The target is the HD domain of ribonuclease Y from Fusobacterium nucleatum subsp. nucleatum.

Target sequence: VLTHSIEVAKIASTMAAEIGANVELAKRGGLLHDIGKVLVNEIETSHAIVGGEFIKKFGEKQDVINAVMAHHNEVEFETVEAILVQAADAVSAS

Starting minibinder: DFDKMMAELKKINDKFGNKKMSAKNKKKLAKEAKKVMKKYGVPELAQEAGVNFMKLGLAKYRGDKKKQDAIFDAMTRALRRILEFMAAN

Modelled complex:
């Protein structure tokens, strides 16, 4: 989870820089996107939703919450940076 | 050809520019955009990114062509880079 999340953060932030988007938002969204995987042990529970709700409880910014919650298409994307996190996740997994 | 594909996607994007992004219209948009990207051999995961960019721009900036075009241009640069990353693997 950690190594993958670091790679996703790097790819997302690189893309954000190239298109003039918010680099720090993309980086942080990428670092946190899979945090829900360490919180859930059940098949029926989406790690994207659980992860987003978790960081929301700790006062995280809405744009970061959205990047985490939306990265499996279960919640609407609110920012281009959230979409970049999803794309970086796909690139990292390939 | 990437540029030709983006021209086709731009026509679809512009068609939905003043429409409400209801569940029905989001589904219709996704179907039309994926059909184009599939024709040009775009992998499914990259198709998802493209659709999400289009949905965001159309939903957030309904009727605002300048901002919709800005999101579409961001999609163009991002999608080109995504495909380059995938081709390198």
């Amino acid at each position: 989870v950690l190594t993958h999340s670091i790679e996703v953060a790097k790819i997302a932030s690189t893309m954000a820089a190239e298109i003039g988007a918010n680099v720090e938002l993309a980086k942080r969204g990428g670092l946190l996107h899979d945090i829900g995987k360490v919180l859930v042990n059940e098949i029926e529970t989406s790690h994207a939703i659980v992860g987003g709700e978790f960081i929301k409880k700790f006062g995280e910014k809405q744009d970061v919450i959205n990047a985490v919650m939306a990265h499996h298409n279960e919640v609407e994307f609110e920012t281009v940076e959230a979409i970049l996190v999803q794309a970086a996740d796909a690139v990292s997994a390939s | 050809d990437f540029d030709k594909m983006m021209a086709e996607l731009k026509k679809i994007n512009d068609k939905f520019g003043n429409k409400k992004m209801s569940a029905k219209n989001k589904k219709k948009l996704a179907k039309e955009a994926k059909k184009v990207m599939k024709k040009y051999g775009v992998p499914e995961l990259a198709q998802e990114a493209g659709v999400n960019f289009m949905k965001l721009g159309l939903a957030k900036y309904r009727g605002d062509k300048k901002k919709q075009d800005a999101i579409f241009d961001a999609m163009t640069r991002a999608l080109r880079r995504i495909l380059e990353f995938m081709a390198a693997n």

All structures and effects on binding here are computed from a model's assessment of the interface, and none is measured.

The binder's Phe53 rests against the target's Val80, Ile83 and Leu84. What does F53Y do?

Result: Predicted affinity is lower, so the starting design remains the reference for comparison. The mutant cannot be placed reliably on the target, leaving its contacts unknown. The added hydroxyl may suit this nonpolar patch poorly.

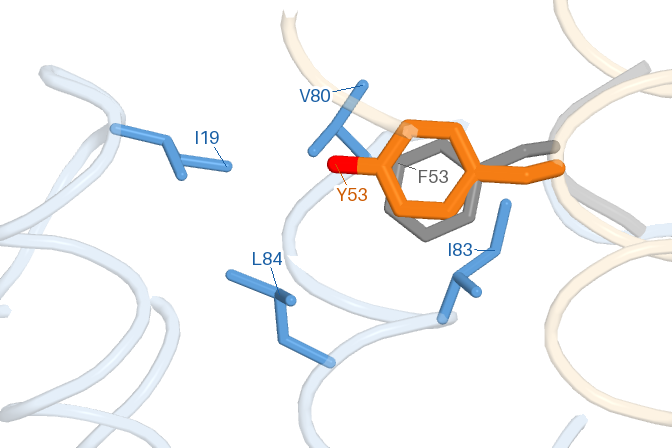
F53Y, with the old side chain gray, the new one orange, and target Val80, Ile83 and Leu84 blue. The close-ups each come from a single predicted structure, whose polar contacts are dashed; only those that persist from model to model count as bonds in the text.

What happens when K26Y replaces the binder lysine that forms a salt bridge with target Glu76?

Result: Predicted affinity is about the same, and the reference stays. Tyr26 finds no lasting contact, which suggests that the bridge contributes little.

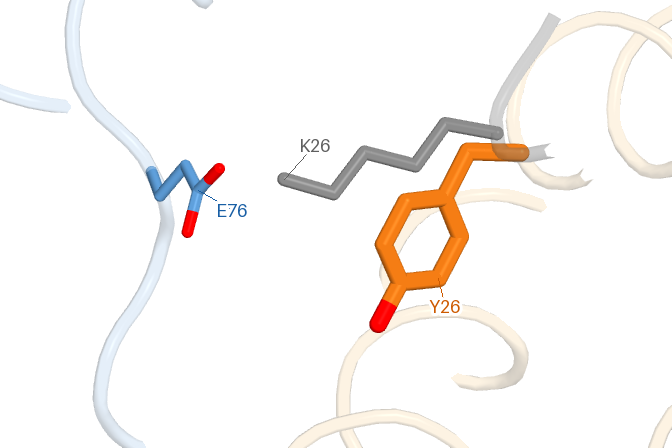
K26Y shown with target Glu76.

Binder Ala59 has no steady partner, and binder Ala74 only grazes target Ile19. How do A59R and A74M fare together?

Result: This mutant has far higher predicted affinity and becomes the reference. Arg59 forms salt bridges with target Glu76 and Glu78 and hydrogen bonds to the backbone of Phe77 between them. Met74 lies against target Ile19, Ala21 and Val80, while binder Met86 picks up target Val91. A positive charge by an acidic loop and a longer side chain on a nonpolar patch could both help, but their shares cannot be separated.

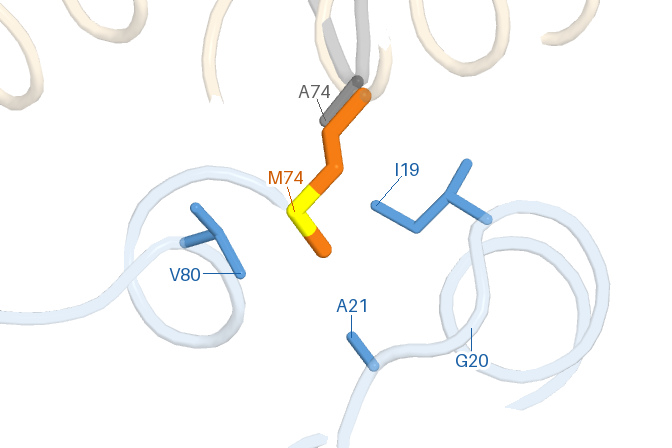
A74M with target Ile19, Gly20, Ala21 and Val80.

Binder Leu56 touches target Glu78, Thr79, Val80 and Ile83, and binder Lys60 hydrogen bonds to that glutamate's backbone. What follows from L56F with K60N?

Result: Predicted affinity is lower, and neither edit is kept. Phe56 retains the leucine's partners, but Asn60 loses hold of the target. Binder Arg59 also loses its bridge to target Glu78, and binder Met74 leaves target Ala21 and Val80. Either the missing hydrogen bond or the bulkier ring could be responsible.

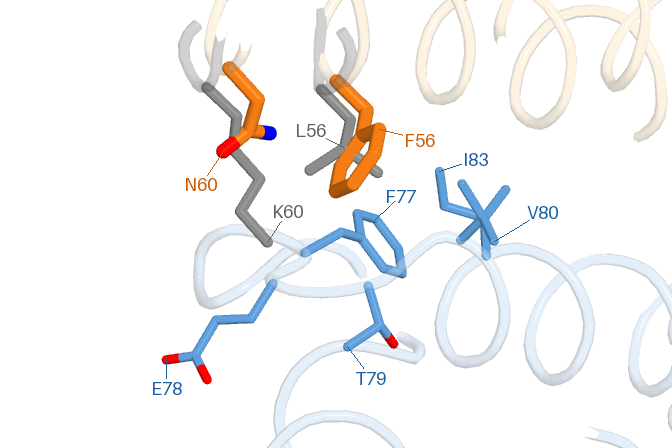
L56F and K60N with target Phe77 through Val80 and Ile83.

Binder Phe53 contacts target Val80, Ile83 and Leu84, and binder Phe85 contacts target Ile11, Met15 and Val91. What if F53L and F85L replace both rings?

Result: Little changes in predicted affinity, so the reference stands. Leu53 gives up target Leu84, Leu85 gives up target Ile11, and binder Ala78 gains target Ile19. The edits may each be neutral, or they may cancel.

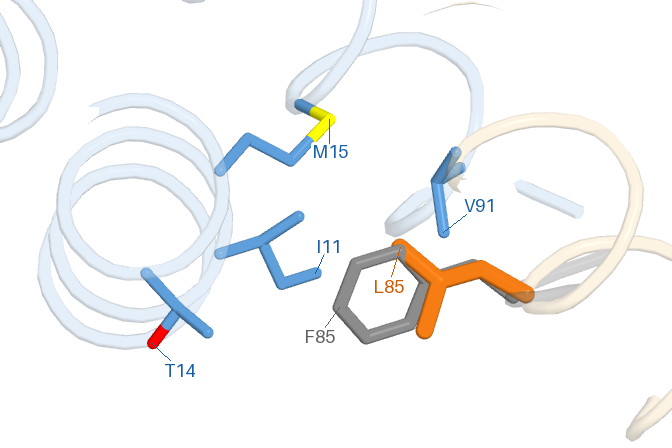
F85L with target Ile11, Thr14, Met15 and Val91.

How does K60N with F85W compare, altering the binder's hydrogen bond donor to target Glu78 and its ring on target Ile11, Met15 and Val91?

Result: The pair gives lower predicted affinity and is dropped. Trp85 adds target Thr14, but Asn60 barely reaches target Glu78, and binder Leu56 and Arg59 lose some contacts with that loop. Both K60N mutants fare poorly, hinting that the lysine matters, though neither isolates it.

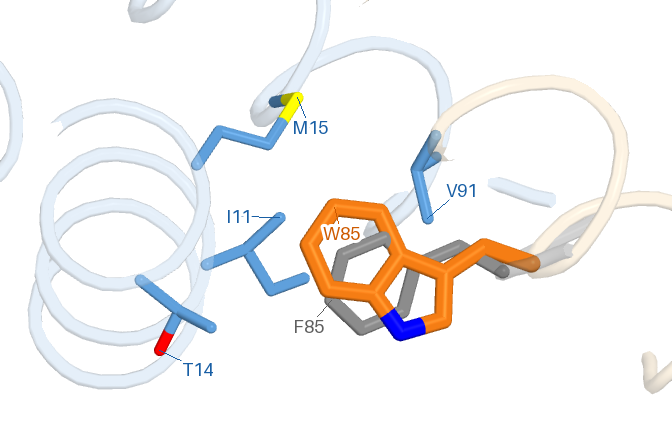
F85W with target Ile11, Thr14, Met15 and Val91.

What does L56Y do, where the binder's leucine meets target Glu78, Thr79, Val80 and Ile83?

Result: Predicted affinity holds about level, and the edit is not kept. Tyr56 retains those partners and adds target Phe77. Binder Glu48 gains a hydrogen bond to target Asn73, while binder Arg59 loses its bridge to target Glu78 and binder Met74 loses target Ala21. There seems to be room for a ring, without net benefit.

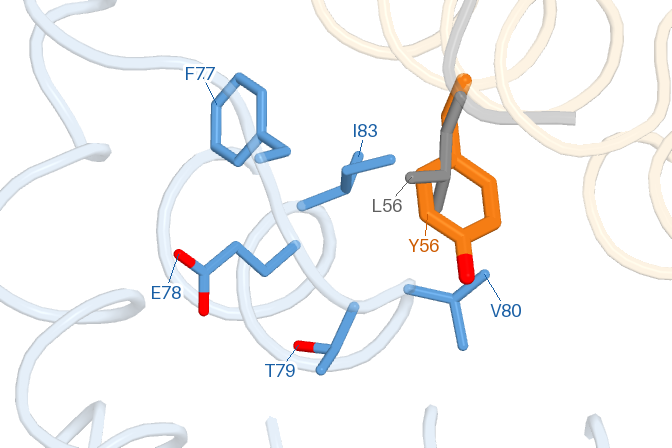
L56Y with target Phe77 through Val80 and Ile83.

Binder Ile71 only brushes target Val80. What is the effect of I71F?

Result: With similar predicted affinity, the reference stays. Phe71 settles against target Val80, but among other shifts, binder Phe53 loses target Val80 and Leu84. One ring may simply take contact from the other.

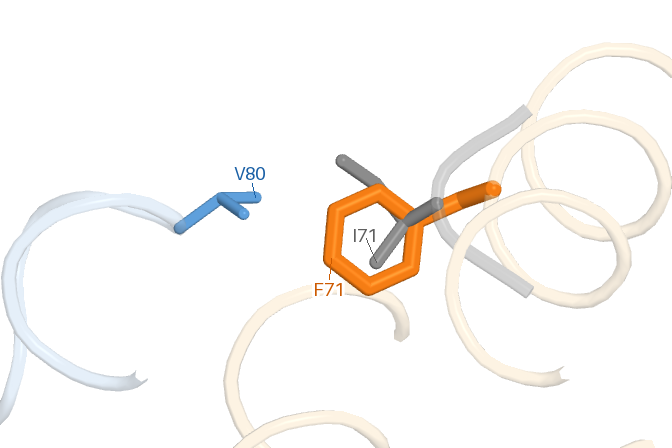
I71F beside target Val80.

Binder Lys26 pairs with target Glu76, and binder Phe53 covers target Val80, Ile83 and Leu84. What comes of K26T with F53L?

Result: Predicted affinity is lower, so both edits are set aside. Thr26 makes no steady contact and Leu53 misses target Leu84, although binder Ala78 gains target Ile19. Since K26Y removes the same bridge at no evident cost, F53L is the likelier cause.

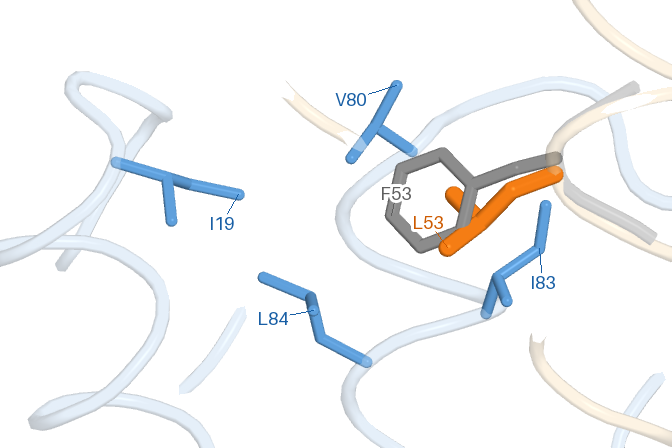
F53L with target Ile19, Val80, Ile83 and Leu84.

What if F53V puts valine in place of the binder ring on target Val80, Ile83 and Leu84?

Result: Predicted affinity is far lower, and Phe53 stays. Val53 reaches only target Ile83. Binder Ile71 takes up target Val80, and binder Met86 loses target Val91. Valine is probably too short to cover this hydrophobic patch.

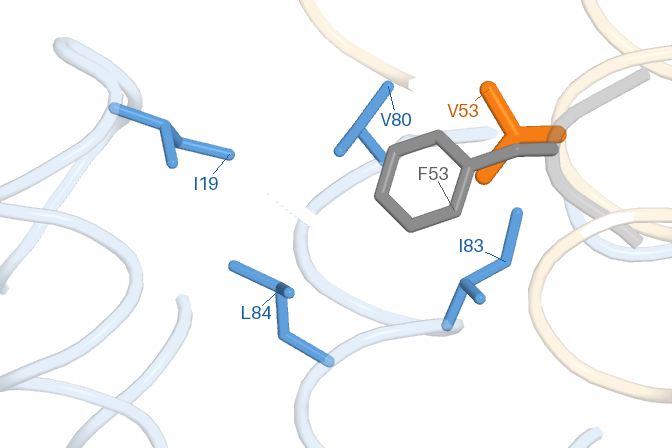
F53V with target Ile19, Val80, Ile83 and Leu84.

Binder Phe85 lies on target Ile11, Met15 and Val91. How does F85L fare alone?

Result: Higher predicted affinity makes this mutant the reference. Leu85 touches only target Val91, but binder Met86 gains target Ala90, and hydrogen bonds form from binder Asn52 to target Asn73 and from binder Asn89 to the target's Val91 backbone. The smaller side chain may let its neighbors settle closer. This also suggests that F53L cancels the gain when the two are combined.

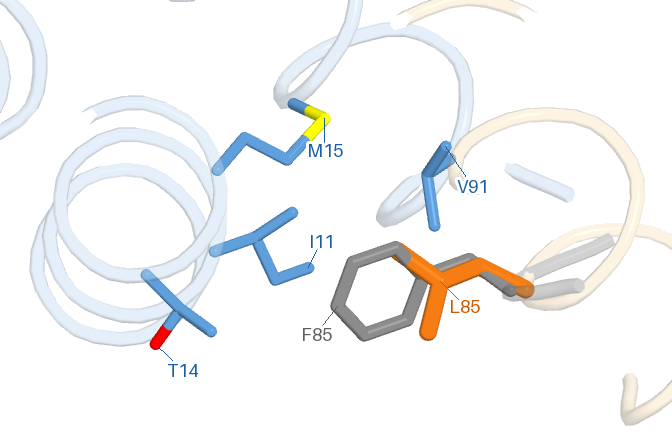
F85L beside target Ile11, Thr14, Met15 and Val91.

What does K26S do to a binder whose Lys26 forms a salt bridge with target Glu76?

Result: Predicted affinity hardly moves, and the reference is retained. Ser26 has no stable partner, and binder Arg59 loses its bridge to target Glu78. Neither bridge appears essential.

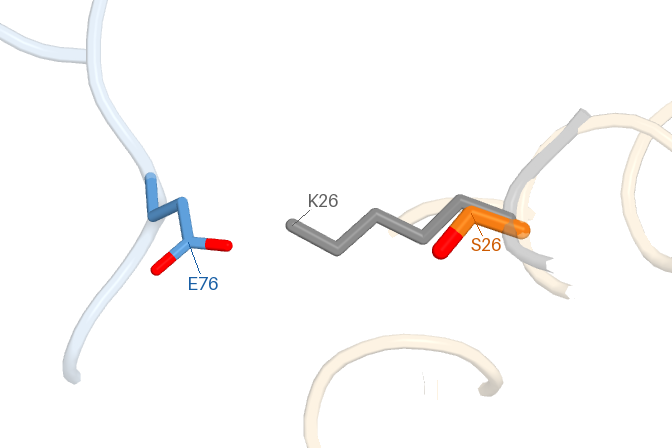
K26S shown with target Glu76.

Binder Leu45 sits against target Ala90. What happens with L45A?

Result: Predicted affinity is higher, and the edit joins the reference. Ala45 only skims target Ala90, and no new contact explains the gain. Relief of crowding is one possibility.

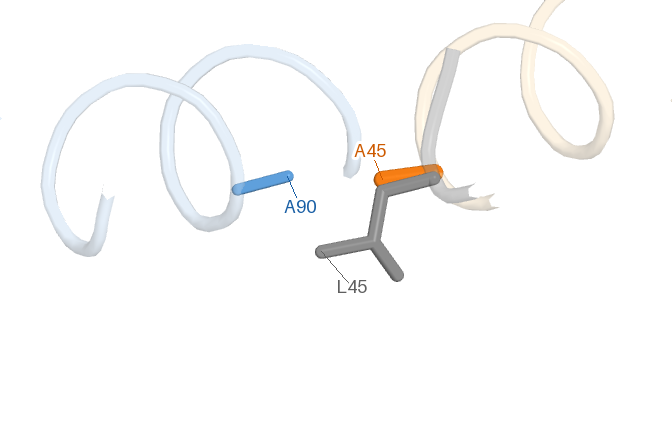
L45A beside target Ala90.

With binder Ala45 just brushing target Ala90, how does A45Y compare?

Result: The mutant is lower in predicted affinity, so alanine stays. Tyr45 presses on target Ala90, while binder Met86 loses that contact. Alanine outperforms both leucine and tyrosine, suggesting that bulk gets in the way here.

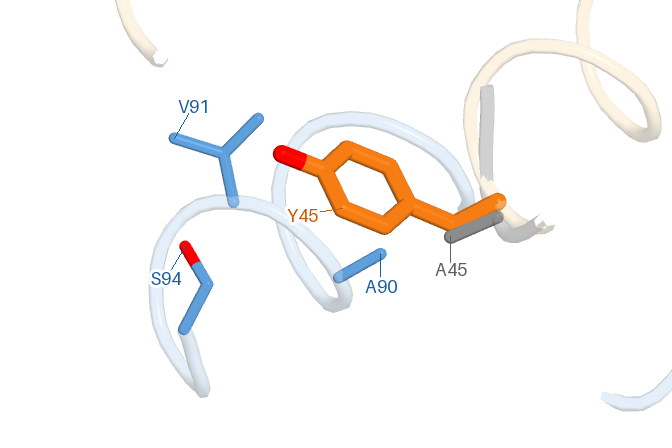
A45Y with target Ala90, Val91 and Ser94.

Binder Arg77 leans on target Ile19 and hydrogen bonds to its backbone. What is the effect of R77Q?

Result: Predicted affinity is much as before, and the edit is not adopted. Gln77 keeps the packing without the hydrogen bond, so that bond seems dispensable.

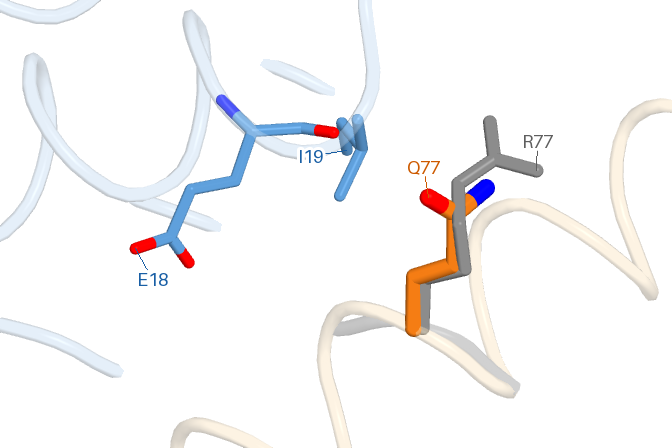
R77Q with target Glu18 and Ile19.

Binder Arg59 engages the target's Glu76, Glu78 and Phe77 backbone, while binder Met86 touches target Ala90 and Val91. What do R59H and M86K do together?

Result: They leave predicted affinity far lower and are discarded. His59 has no steady contact. Lys86 keeps target Val91, loses Ala90 and hydrogen bonds to Ser94. A shorter, mostly neutral histidine probably cannot replace arginine at the acidic loop, though placing lysine's charge by a nonpolar surface may also cost.

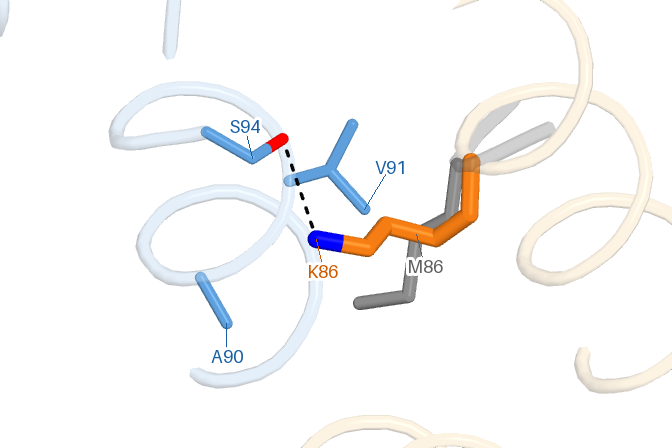
M86K with target Ala90, Val91 and Ser94.

Binder Met74 spans target Ile19, Ala21 and Val80, whereas binder Leu79 has no regular target contact. What about M74L with L79Y?

Result: Predicted affinity is much lower, and the reference stands. Leu74 reaches only target Ile19, and Tyr79 gains no partner. Binder Phe53 loses target Leu84, while binder Glu48 gains a hydrogen bond to target Asn73. Reduced packing may contribute, or the tyrosine may disturb the binder's own helices.

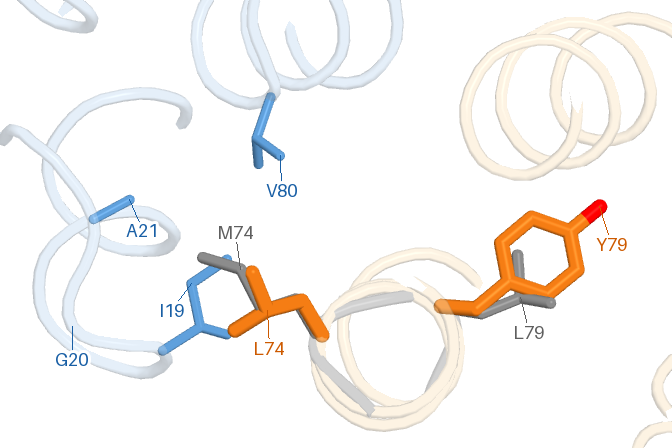
M74L and L79Y with target Ile19, Gly20, Ala21 and Val80.

How does the binder fare with M74K and M86F, replacing one methionine on target Ile19, Ala21 and Val80 and another on target Ala90 and Val91?

Result: Predicted affinity is roughly unchanged, and neither edit is carried forward. Lys74 touches only target Ile19 and hydrogen bonds to its backbone, as binder Arg77 ceases to do. Phe86 keeps the methionine's partners and adds target Ser94. These gains may offset the lost packing, or that packing may matter only modestly.

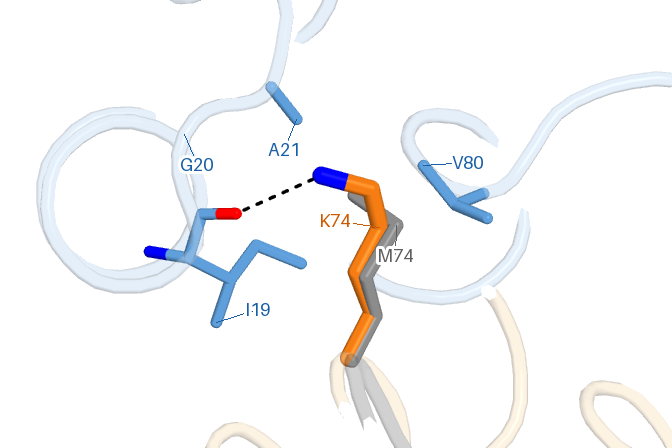
M74K with target Ile19, Gly20, Ala21 and Val80.

Binder Asn18 lies in a loop with no consistent target contact. What does N18D do?

Result: Predicted affinity stays about the same, and the reference is kept. Asp18 also lacks a target partner, which probably explains why the added charge matters little.

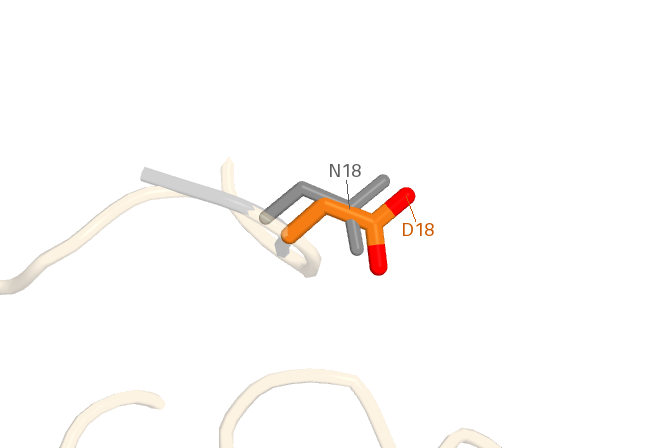
N18D, with no target residue near enough to be drawn.

The best design overall carries L45A, A59R, A74M and F85L. Its interface is confidently modelled, and its predicted affinity is far higher than that of the start.

Final sequence: DFDKMMAELKKINDKFGNKKMSAKNKKKLAKEAKKVMKKYGVPEAAQEAGVNFMKLGLRKYRGDKKKQDAIFDMMTRALRRILELMAAN

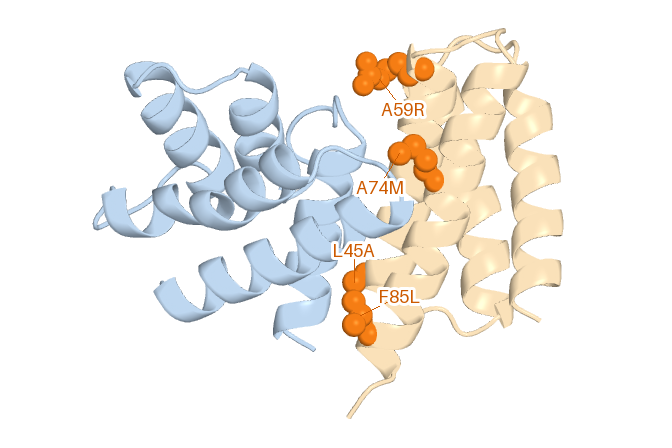
The final complex, with the target pale blue, the binder pale orange, and side chains that differ from the start as orange spheres.

The predictions favor a binder that covers the target's hydrophobic patch and brings positive charge to its acidic loop. Binder position 53 does best with phenylalanine against target Val80, Ile83 and Leu84, supported by leucine or tyrosine at 56. The largest predicted gain comes jointly from binder Arg59, facing target Glu76 through Glu78, and binder Met74, reaching target Ile19, Ala21 and Val80. Binder Lys60 is probably worth keeping for its bond to the loop's backbone. Near target Ala90 and Val91, less bulk is favored, with alanine at binder position 45 and leucine at 85 beside the nonpolar Met86. Binder Asn52, Arg81 and Ile82 supply hydrogen bonds, a salt bridge and hydrophobic packing respectively, though no edit tests them.

The predictions disfavor tyrosine or smaller side chains at binder position 53, bulk at 45, and the pairs R59H with M86K and M74L with L79Y. The single edits tried at binder positions 18, 26, 71 and 77 make little difference, and added contact alone is no assurance of higher predicted affinity.